Nanobody design against immunity protein Imm1

Target, immunity protein Imm1 from Thermoactinomyces: MKNYELSIQNKSKVISNPTWEKVYEVLESLDGKKVSQASLKIEDVGFMTVAGGEFIEEKGQRVYIVEFFDENGDFNTLLNPNGDPDEYFFLATGQIATDIADIHLGGFQEVVHAMKYFYQTRELSNDLDWE

Starting nanobody, numbered sequentially along the chain: QVQLVESGGGSVQAGGSLRLSCAASGSISSFDGLGWFRQAPGKEREGVAALNTARGKPYYADSVKGRFTVSLDNAKNTVYLQMNSLKPEDTALYYCAARPRWGYIVMHAELYKYWGQGTQVTVSA

Computed backbone of the complex, before any changes:
């Protein structure tokens, strides 16, 4: 059996073998201020990190980045196909804040889809765009 | 295989300065990122500073911003952490780390593939 590990805000809290409901609860708690990063690690696969969660008035929603990291140090970043490639938002992504391109900012629905698919299948969803 | 070796740790009074060095056995330019992490007894390892080696862009944890400076000397294959205005809460074992690729997540320790054994920094009141 492969072990799952959910970590919150750079491992300030770590949950072994979480249920999906627990993962969802943690994702829902991301507010881009007090809690701005969560990662799900799957043994022998890699880990998916969701960062951000700040509400952006211009977009009318909370926004997030999603990145998957494999065991070789390669990674994929979730794309927002409707994003403006010339627009950036300054957002907290854990211990730091940085400028994030609009083409890499997804909404909560995309976050949940990406993480749930990864949780269930250990793969990236082909229904989403990744680079 | 890359080896990272830290040096320059020691004891200092609050308000003092220390400069940590991290020498790499392989070409440091083969990695997109270098980072400094620290771990105090009974606490989780936390990111302190990171450097995008291709762009030369540094990042700092809020707790050290304005006091610590990360830099790279390519000719010496060495990364430095200049620590000024040290406080007792900076007391920790400090690690140098390297990551193969850069992304938006900067301070997550699992992104760093190679690690040194650490150098102790102790700041007395």
């Amino acid at each position: 059996m492969k072990n799952y590990e959910l970590s919150i805000q750079n491992k300030s809290k770590v949950i072994s073998n979480p249920t999906w409901e627990k993962v969802y609860e943690v994702l829902e708690s991301l507010d881009g201020k007090k809690v701005s990063q969560a990662s799900l690690k799957i043994e022998d696969v890699g880990f998916m990190t969701v960062a951000g969660g700040e509400f952006i008035e211009e977009k009318g929603q909370r926004v997030y980045i999603v990145e998957f990291f494999d065991e070789n140090g390669d990674f994929n970043t979730l794309l927002n196909p409707n994003g403006d490639p010339d627009e950036y938002f300054f957002l907290a992504t854990g211990q730091i804040a940085t400028d994030i391109a609009d083409i890499h900012l997804g909404g909560f629905q995309e976050v949940v889809h990406a993480m749930k698919y990864f949780y269930q299948t250990r793969e990236l969803s082909n229904d989403l765009d990744w680079e | 295989q890359v080896q990272l070796v830290e040096s320059g740790g020691g004891s200092v009074q609050a308000g003092g300065s220390l400069r940590l060095s991290c020498a790499a056995s392989g070409s440091i330019s083969s990695f997109d990122g270098l980072g400094w992490f620290r771990q105090a007894p009974g606490k989780e390892r936390e990111g302190v500073a990171a450097l995008n080696t291709a762009r030369g862009k540094p990042y700092y944890a809020d707790s050290v911003k304005g006091r610590f400076t990360v830099s790279l000397d390519n000719a010496k294959n060495t990364v430095y952490l200049q620590m000024n205005s040290l406080k007792p809460e900076d007391t920790a074992l400090y690690y140098c780390a390297a990551r193969p690729r850069w992304g938006y997540i900067v301070m997550h320790a699992e992104l760093y593939k190679y690690w040194g054994q650490g150098t102790q920094v102790t700041v007395s009141a």

All structures here were computed, and every effect on binding is a prediction drawn from them rather than a measurement.

Trial 1. The variant with tyrosine 59 to arginine in CDR2 and leucine 111 to isoleucine in CDR3 likely engaged the target more weakly than the starting design. Arg59 still lay against the target's Ile96 and added a hydrogen bond to its Thr98, while Ile111 kept leucine's contacts with target Phe47 and Phe69. These contacts did not explain the decline, and the starting design remained the current lead.

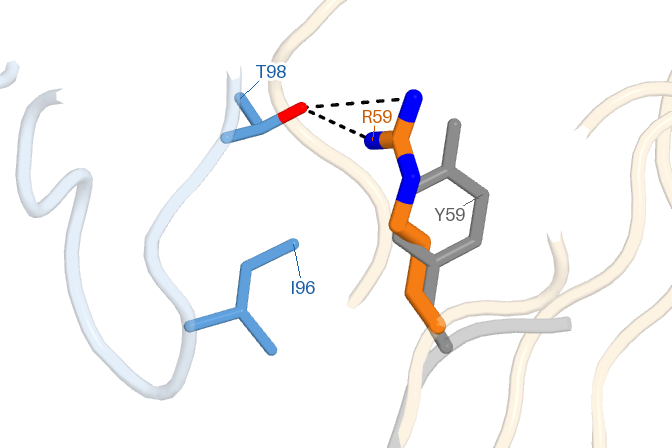
Tyrosine 59 to arginine near target Ile96 and Thr98, with the old side chain gray, the new one orange and target residues blue. Here and below, any dashes link polar atoms that lie close in one sampled model; the discussion ignores those that don't recur across predictions.

Trial 2. The binder was modified in CDR3 by glutamate 110 to leucine, and its predicted affinity held steady. Glu110 had formed salt bridges with target Lys11 and Lys41, but also sat near the like charge of target Glu5. Leucine removed attraction and repulsion together, which may have cancelled, and still touched target Phe47. The edit was not kept.

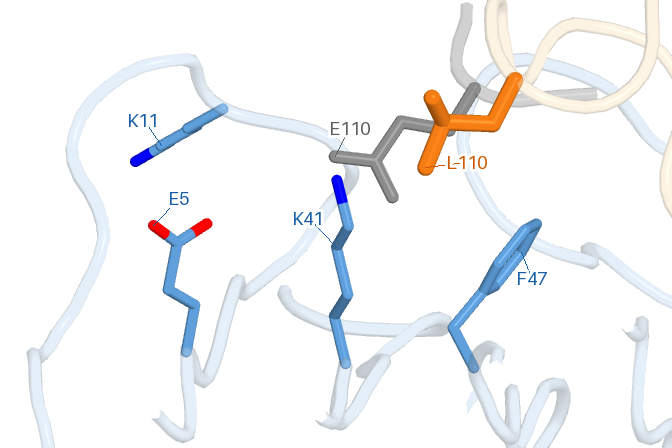
Glutamate 110 to leucine, with target Glu5, Lys11, Lys41 and Phe47.

Trial 3. Histidine 108 to leucine and glutamate 110 to alanine, both in CDR3, were predicted to make the binder more potent than the current lead. Position 108 traded a hydrogen bond to target Ser39 and contact with target Phe47 for packing against target Gln37. Ala110 shed the charged interactions but stayed on Phe47, and the binder's framework Glu44 gained hydrogen bonds to target Ser12. Neither edit could be credited alone, and both entered the current lead.

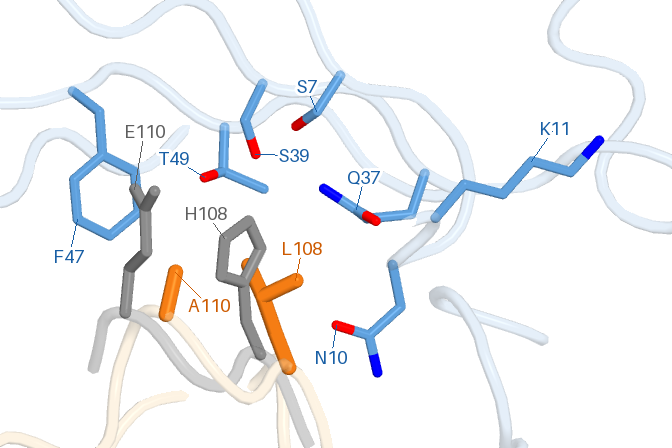
Histidine 108 to leucine and glutamate 110 to alanine, with target Lys11, Gln37, Ser39 and Phe47.

Trial 4. With leucine 111 to isoleucine alone, engagement with the target likely weakened. Both isomers rested on target Phe47 and Phe69, while the binder's Ile105 exchanged target Ala51 for Phe69. Isoleucine's shape perhaps suited these rings less well, although the contacts gave no clear cause. Leu111 stayed.

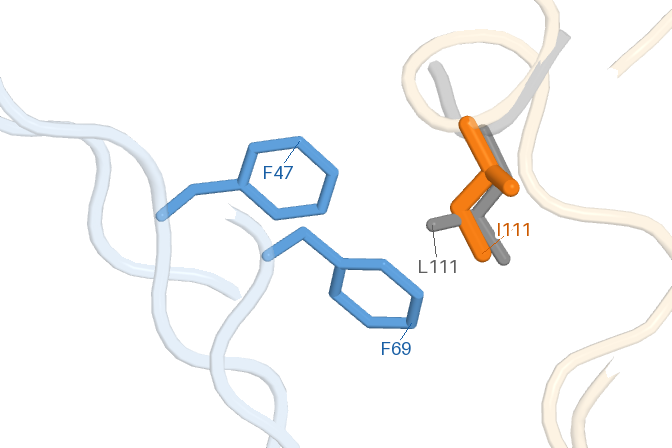
Leucine 111 to isoleucine, with target Phe47 and Phe69.

Trial 5. When CDR3 was altered by tyrosine 104 to arginine, predicted affinity fell sharply. The tyrosine had nestled against target Ile65, Ile100 and His104, hydrogen bonding to that histidine and to the backbone of target Ala101. Arginine gained contacts with target Glu67 and a salt bridge to target Glu131, but lost Ile100 and Ala101. A flexible, charged chain seemed a poor substitute for a ring that both packed and presented a hydroxyl. Tyr104 was retained.

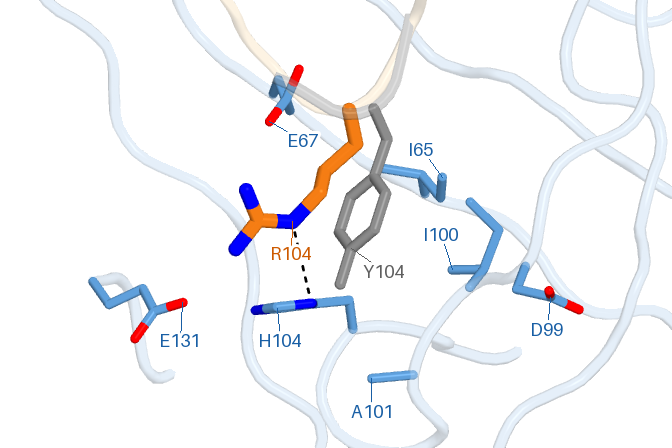
Tyrosine 104 to arginine, with target Ile65, Ile100, Ala101, His104 and Glu131.

Trial 6. Methionine 107 to aspartate in CDR3 rendered the binder more potent in the predictions. Aspartate preserved methionine's packing on target Gln95 and Ile96 and its backbone bond to target Asn10, while adding hydrogen bonds to target Gln37 and the Gln95 backbone. A short polar side chain probably satisfied groups that methionine could not. In CDR2, Lys57 and Tyr59 also gained a salt bridge and a hydrogen bond, respectively, with target Asp99. This variant became the current lead.

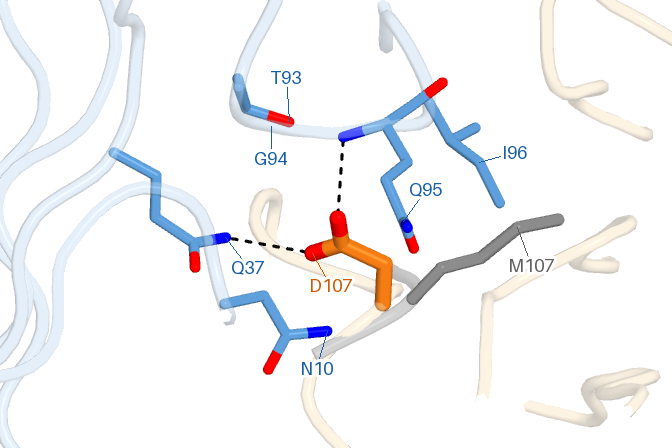
Methionine 107 to aspartate, with target Asn10, Gln37, Gln95 and Ile96.

Trial 7. The variant carrying arginine 101 to serine and isoleucine 105 to valine, both in CDR3, likely bound about as well as the current lead. Ser101 still met target Phe75. Val105 kept target Thr49, lost target Ala51, and made a backbone hydrogen bond to target Glu67 in place of packing against it. Shorter side chains appeared tolerable here, but neither was adopted.

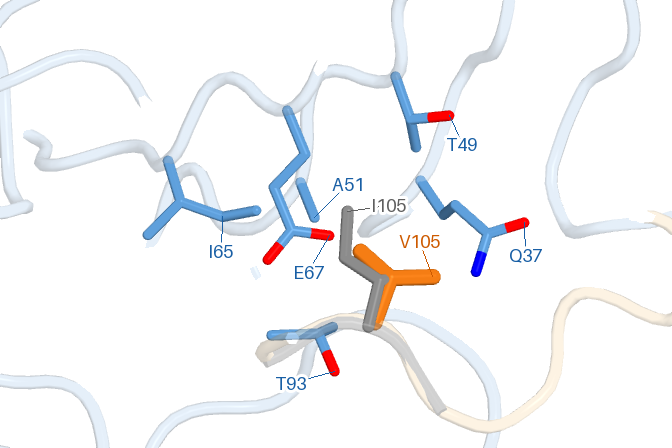
Isoleucine 105 to valine, with target Thr49, Ala51 and Glu67.

Trial 8. The binder received arginine 55 to phenylalanine and tyrosine 59 to aspartate in CDR2, plus leucine 108 to tyrosine, and its computed affinity dropped steeply. Phe55 lost arginine's faint contact with target Tyr88. Asp59 hydrogen bonded to target Thr98 but gave up target Phe90 and Asp99, and brought a negative charge to an already acidic area. Tyr108 added a hydrogen bond to target Ser39, though its bulk may have disturbed the loop. The blame could not be divided, and all were discarded.

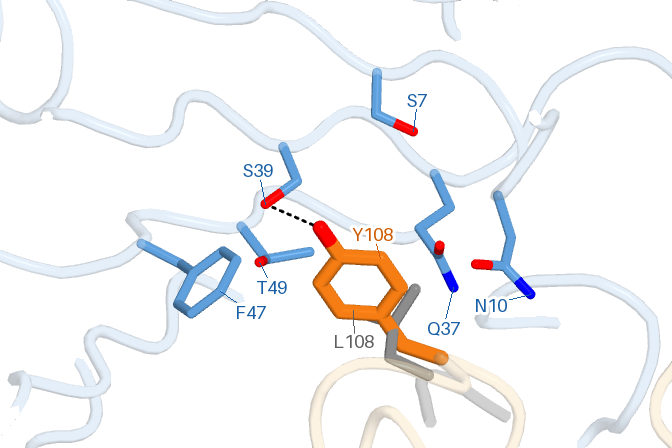
Leucine 108 to tyrosine, with target Asn10, Gln37, Ser39 and Phe47.

Trial 9. Glycine 33 to leucine in CDR1, glycine 56 to aspartate in CDR2 and leucine 111 to valine left predicted potency about equal to that of the current lead. Positions 33 and 56 had no stable contact with the target before or after. Val111 still reached target Phe47 and Phe69. Valine branches next to the backbone as isoleucine does, so branching alone seemed not to explain trial 4. The current lead was unchanged.

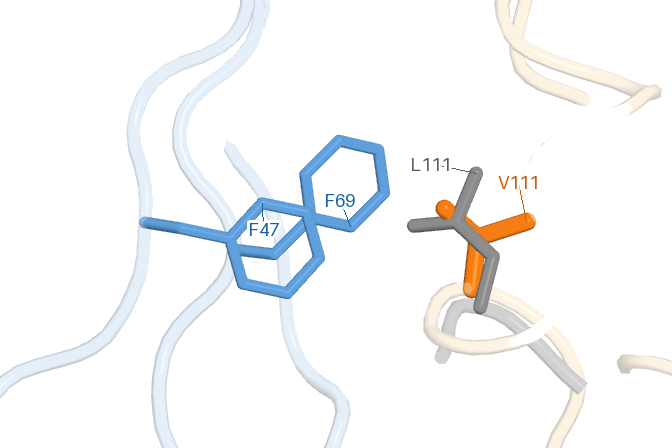
Leucine 111 to valine, with target Phe47 and Phe69.

Trial 10. The isoleucine 105 to serine variant's hold on the target likely loosened. Serine hydrogen bonded to target Glu67 through both side chain and backbone, but lost the packing on target Thr49 and Ala51. The binder's Asp107 also lost its bond to target Gln37. Since valine had been tolerated, this position appeared to need some nonpolar bulk, and Ile105 stayed.

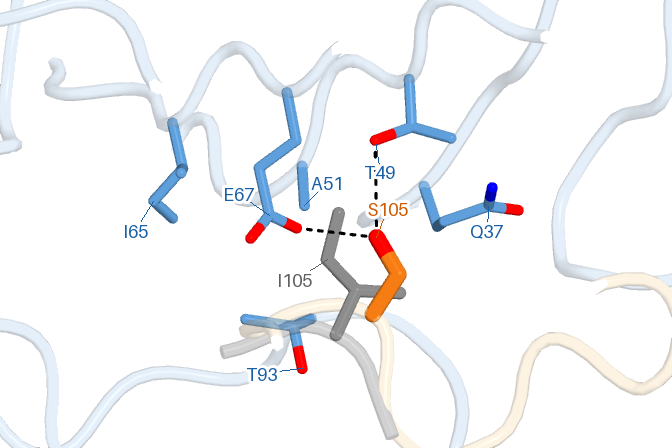
Isoleucine 105 to serine, with target Thr49, Ala51 and Glu67.

Trial 11. Glycine 33 to leucine and leucine 111 to valine were combined with glycine 103 to serine in CDR3, and predicted affinity rose. Gly103 had only grazed target Glu67 and Phe75, whereas serine hydrogen bonded to the first and packed against the second. The binder's Arg99 gained contacts with target Gly73 and Phe75. Leu33 remained without steady contact, and Val111 kept only target Phe69. Trial 9 had included the other two edits without benefit, which pointed to Ser103, although that variant also carried Asp56. All three edits joined the current lead.

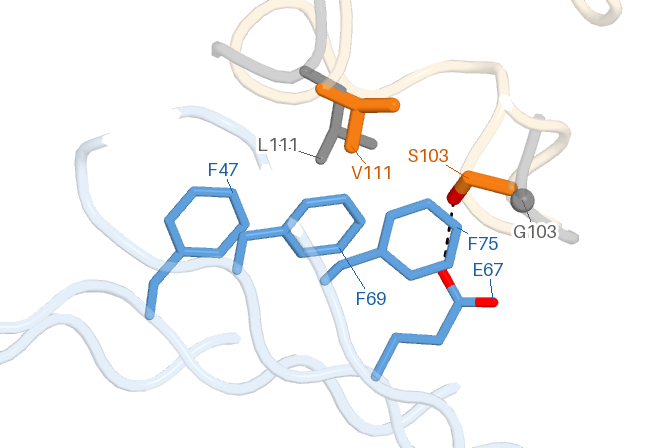
Glycine 103 to serine and leucine 111 to valine, with target Phe47, Glu67, Phe69 and Phe75.

Trial 12. Aspartate 107 to asparagine was expected to leave the binder about as potent as the current lead. Asparagine kept the hydrogen bond to target Gln37 and the packing on target Ile96, while losing contacts with target Asn10, Gly94 and Gln95. The earlier gain at this position therefore seemed to owe more to a short polar group than to negative charge. Asp107 was retained.

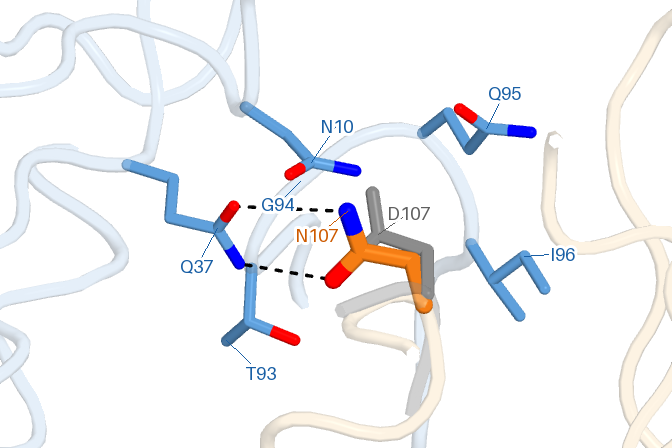
Aspartate 107 to asparagine, with target Asn10, Gln37, Gln95 and Ile96.

Trial 13. With arginine 101 to lysine, alanine 110 to tyrosine and valine 111 to tyrosine, engagement likely remained steady. Lys101 lost arginine's packing and hydrogen bond at target Phe75. Both tyrosines kept their predecessors' contacts, with Tyr110 adding target Phe69 and a hydrogen bond to target Ser39, and Tyr111 adding Phe75 and a hydrogen bond to target Glu67. The aromatic patch evidently had room for rings, but the extra contacts brought no net advantage, and the edits were dropped.

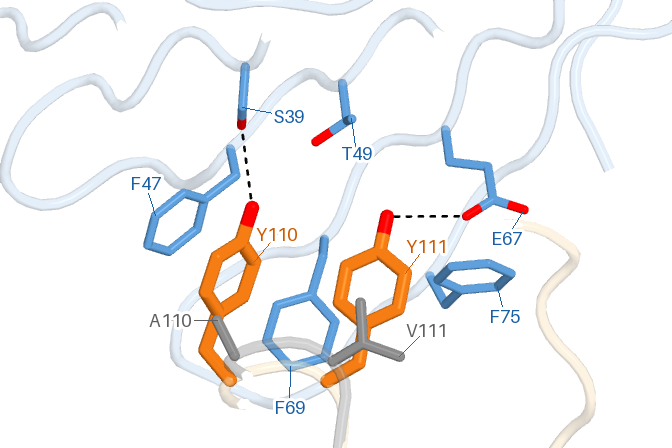
Valine 111 to tyrosine and alanine 110 to tyrosine, with target Ser39, Phe47, Glu67, Phe69 and Phe75.

Trial 14. The binder was modified by serine 103 to aspartate and tyrosine 104 to leucine, and its modelled affinity fell greatly. Asp103 replaced a hydrogen bond to target Glu67 with a like charge beside it. Leu104 still touched target Ile65 and His104, but lost target Ile100 and all of tyrosine's hydrogen bonds. Either edit could have been costly, though the loss of Ile100 and the Ala101 bond echoed trial 5. Neither was kept.

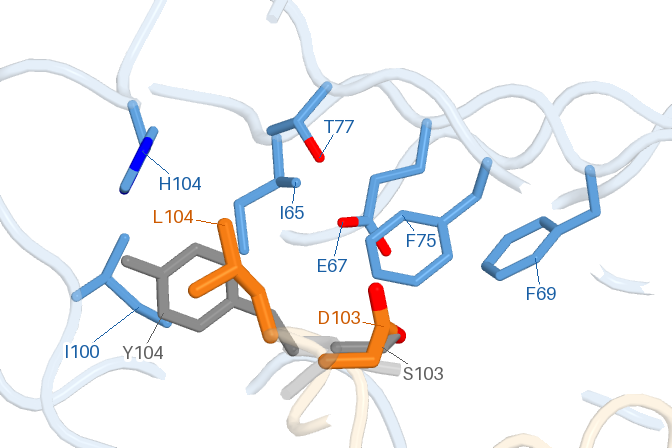
Tyrosine 104 to leucine and serine 103 to aspartate, with target Ile65, Glu67, Ile100 and His104.

Trial 15. Leucine 108 to histidine, a return to the starting residue, made little difference to predicted potency. Leucine had by now settled against target Phe47, while histidine only brushed it and nearby target residues such as Gln37 and Ser39. Leucine thus seemed dispensable in this background, although it stayed in the current lead.

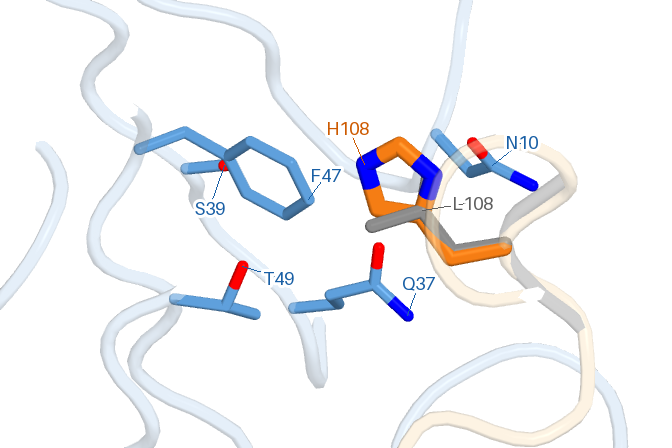
Leucine 108 to histidine, with target Gln37, Ser39 and Phe47.

Trial 16. The variant with arginine 55 to tyrosine, arginine 101 to glycine and serine 103 to leucine likely engaged the target much as the current lead did. Positions 55 and 101 let go of target Tyr88 and Phe75, respectively. Leu103 exchanged serine's contacts with target Glu67 and Phe75 for packing on target Phe69. Serine's hydrogen bond thus appeared replaceable, perhaps by nonpolar contact. None of these edits was carried forward.

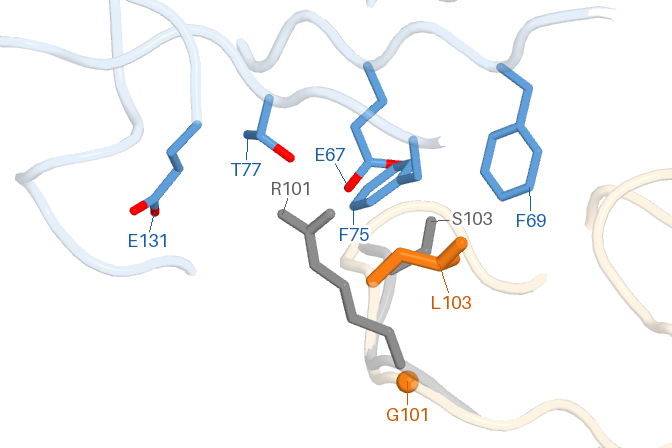
Serine 103 to leucine and arginine 101 to glycine, with target Glu67, Phe69 and Phe75.

The best design overall came from trial 11. It carried Leu33, Ser103, Asp107, Leu108, Ala110 and Val111, and was predicted to bind far better than the starting nanobody, with a confidently modelled interface.

Final sequence: QVQLVESGGGSVQAGGSLRLSCAASGSISSFDLLGWFRQAPGKEREGVAALNTARGKPYYADSVKGRFTVSLDNAKNTVYLQMNSLKPEDTALYYCAARPRWSYIVDLAAVYKYWGQGTQVTVSA

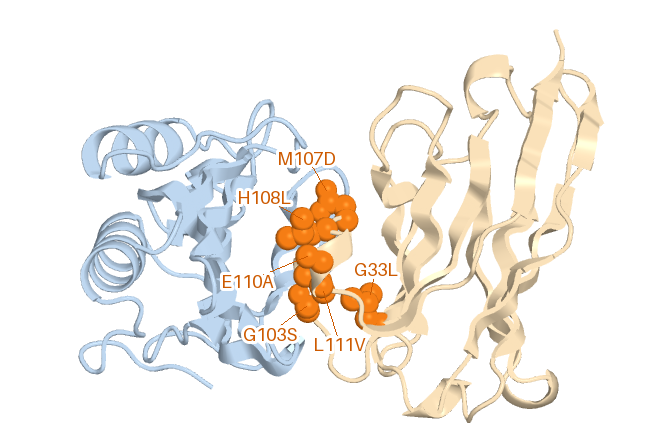
The final complex, with the target pale blue, the binder pale orange and side chains that differ from the start as orange spheres.

The predictions favored an interface carried mainly by CDR3. They most clearly favored tyrosine at binder position 104, packed against target Ile65, Ile100 and His104 and hydrogen bonded to His104 and the Ala101 backbone. They also favored isoleucine or valine at 105 over target Thr49, aspartate or asparagine at 107 facing target Gln37, and serine over glycine at 103 beside target Glu67, where leucine was tolerated in combination. Uncharged residues at 108, 110 and 111 suited the patch around target Phe47 and Phe69, with no clear reward for added size. In CDR2, Lys57 and Tyr59 supported the interface at target Asp99, while Arg101 in CDR3 appeared replaceable.

The predictions argued against replacing the binder's Tyr104, placing serine at 105 or placing isoleucine at 111. Less certainly, because these edits came with others, they disfavored replacing Tyr59 and putting an acid at 103 next to target Glu67. New hydrogen bonds or salt bridges generally did not compensate for lost nonpolar packing in these models.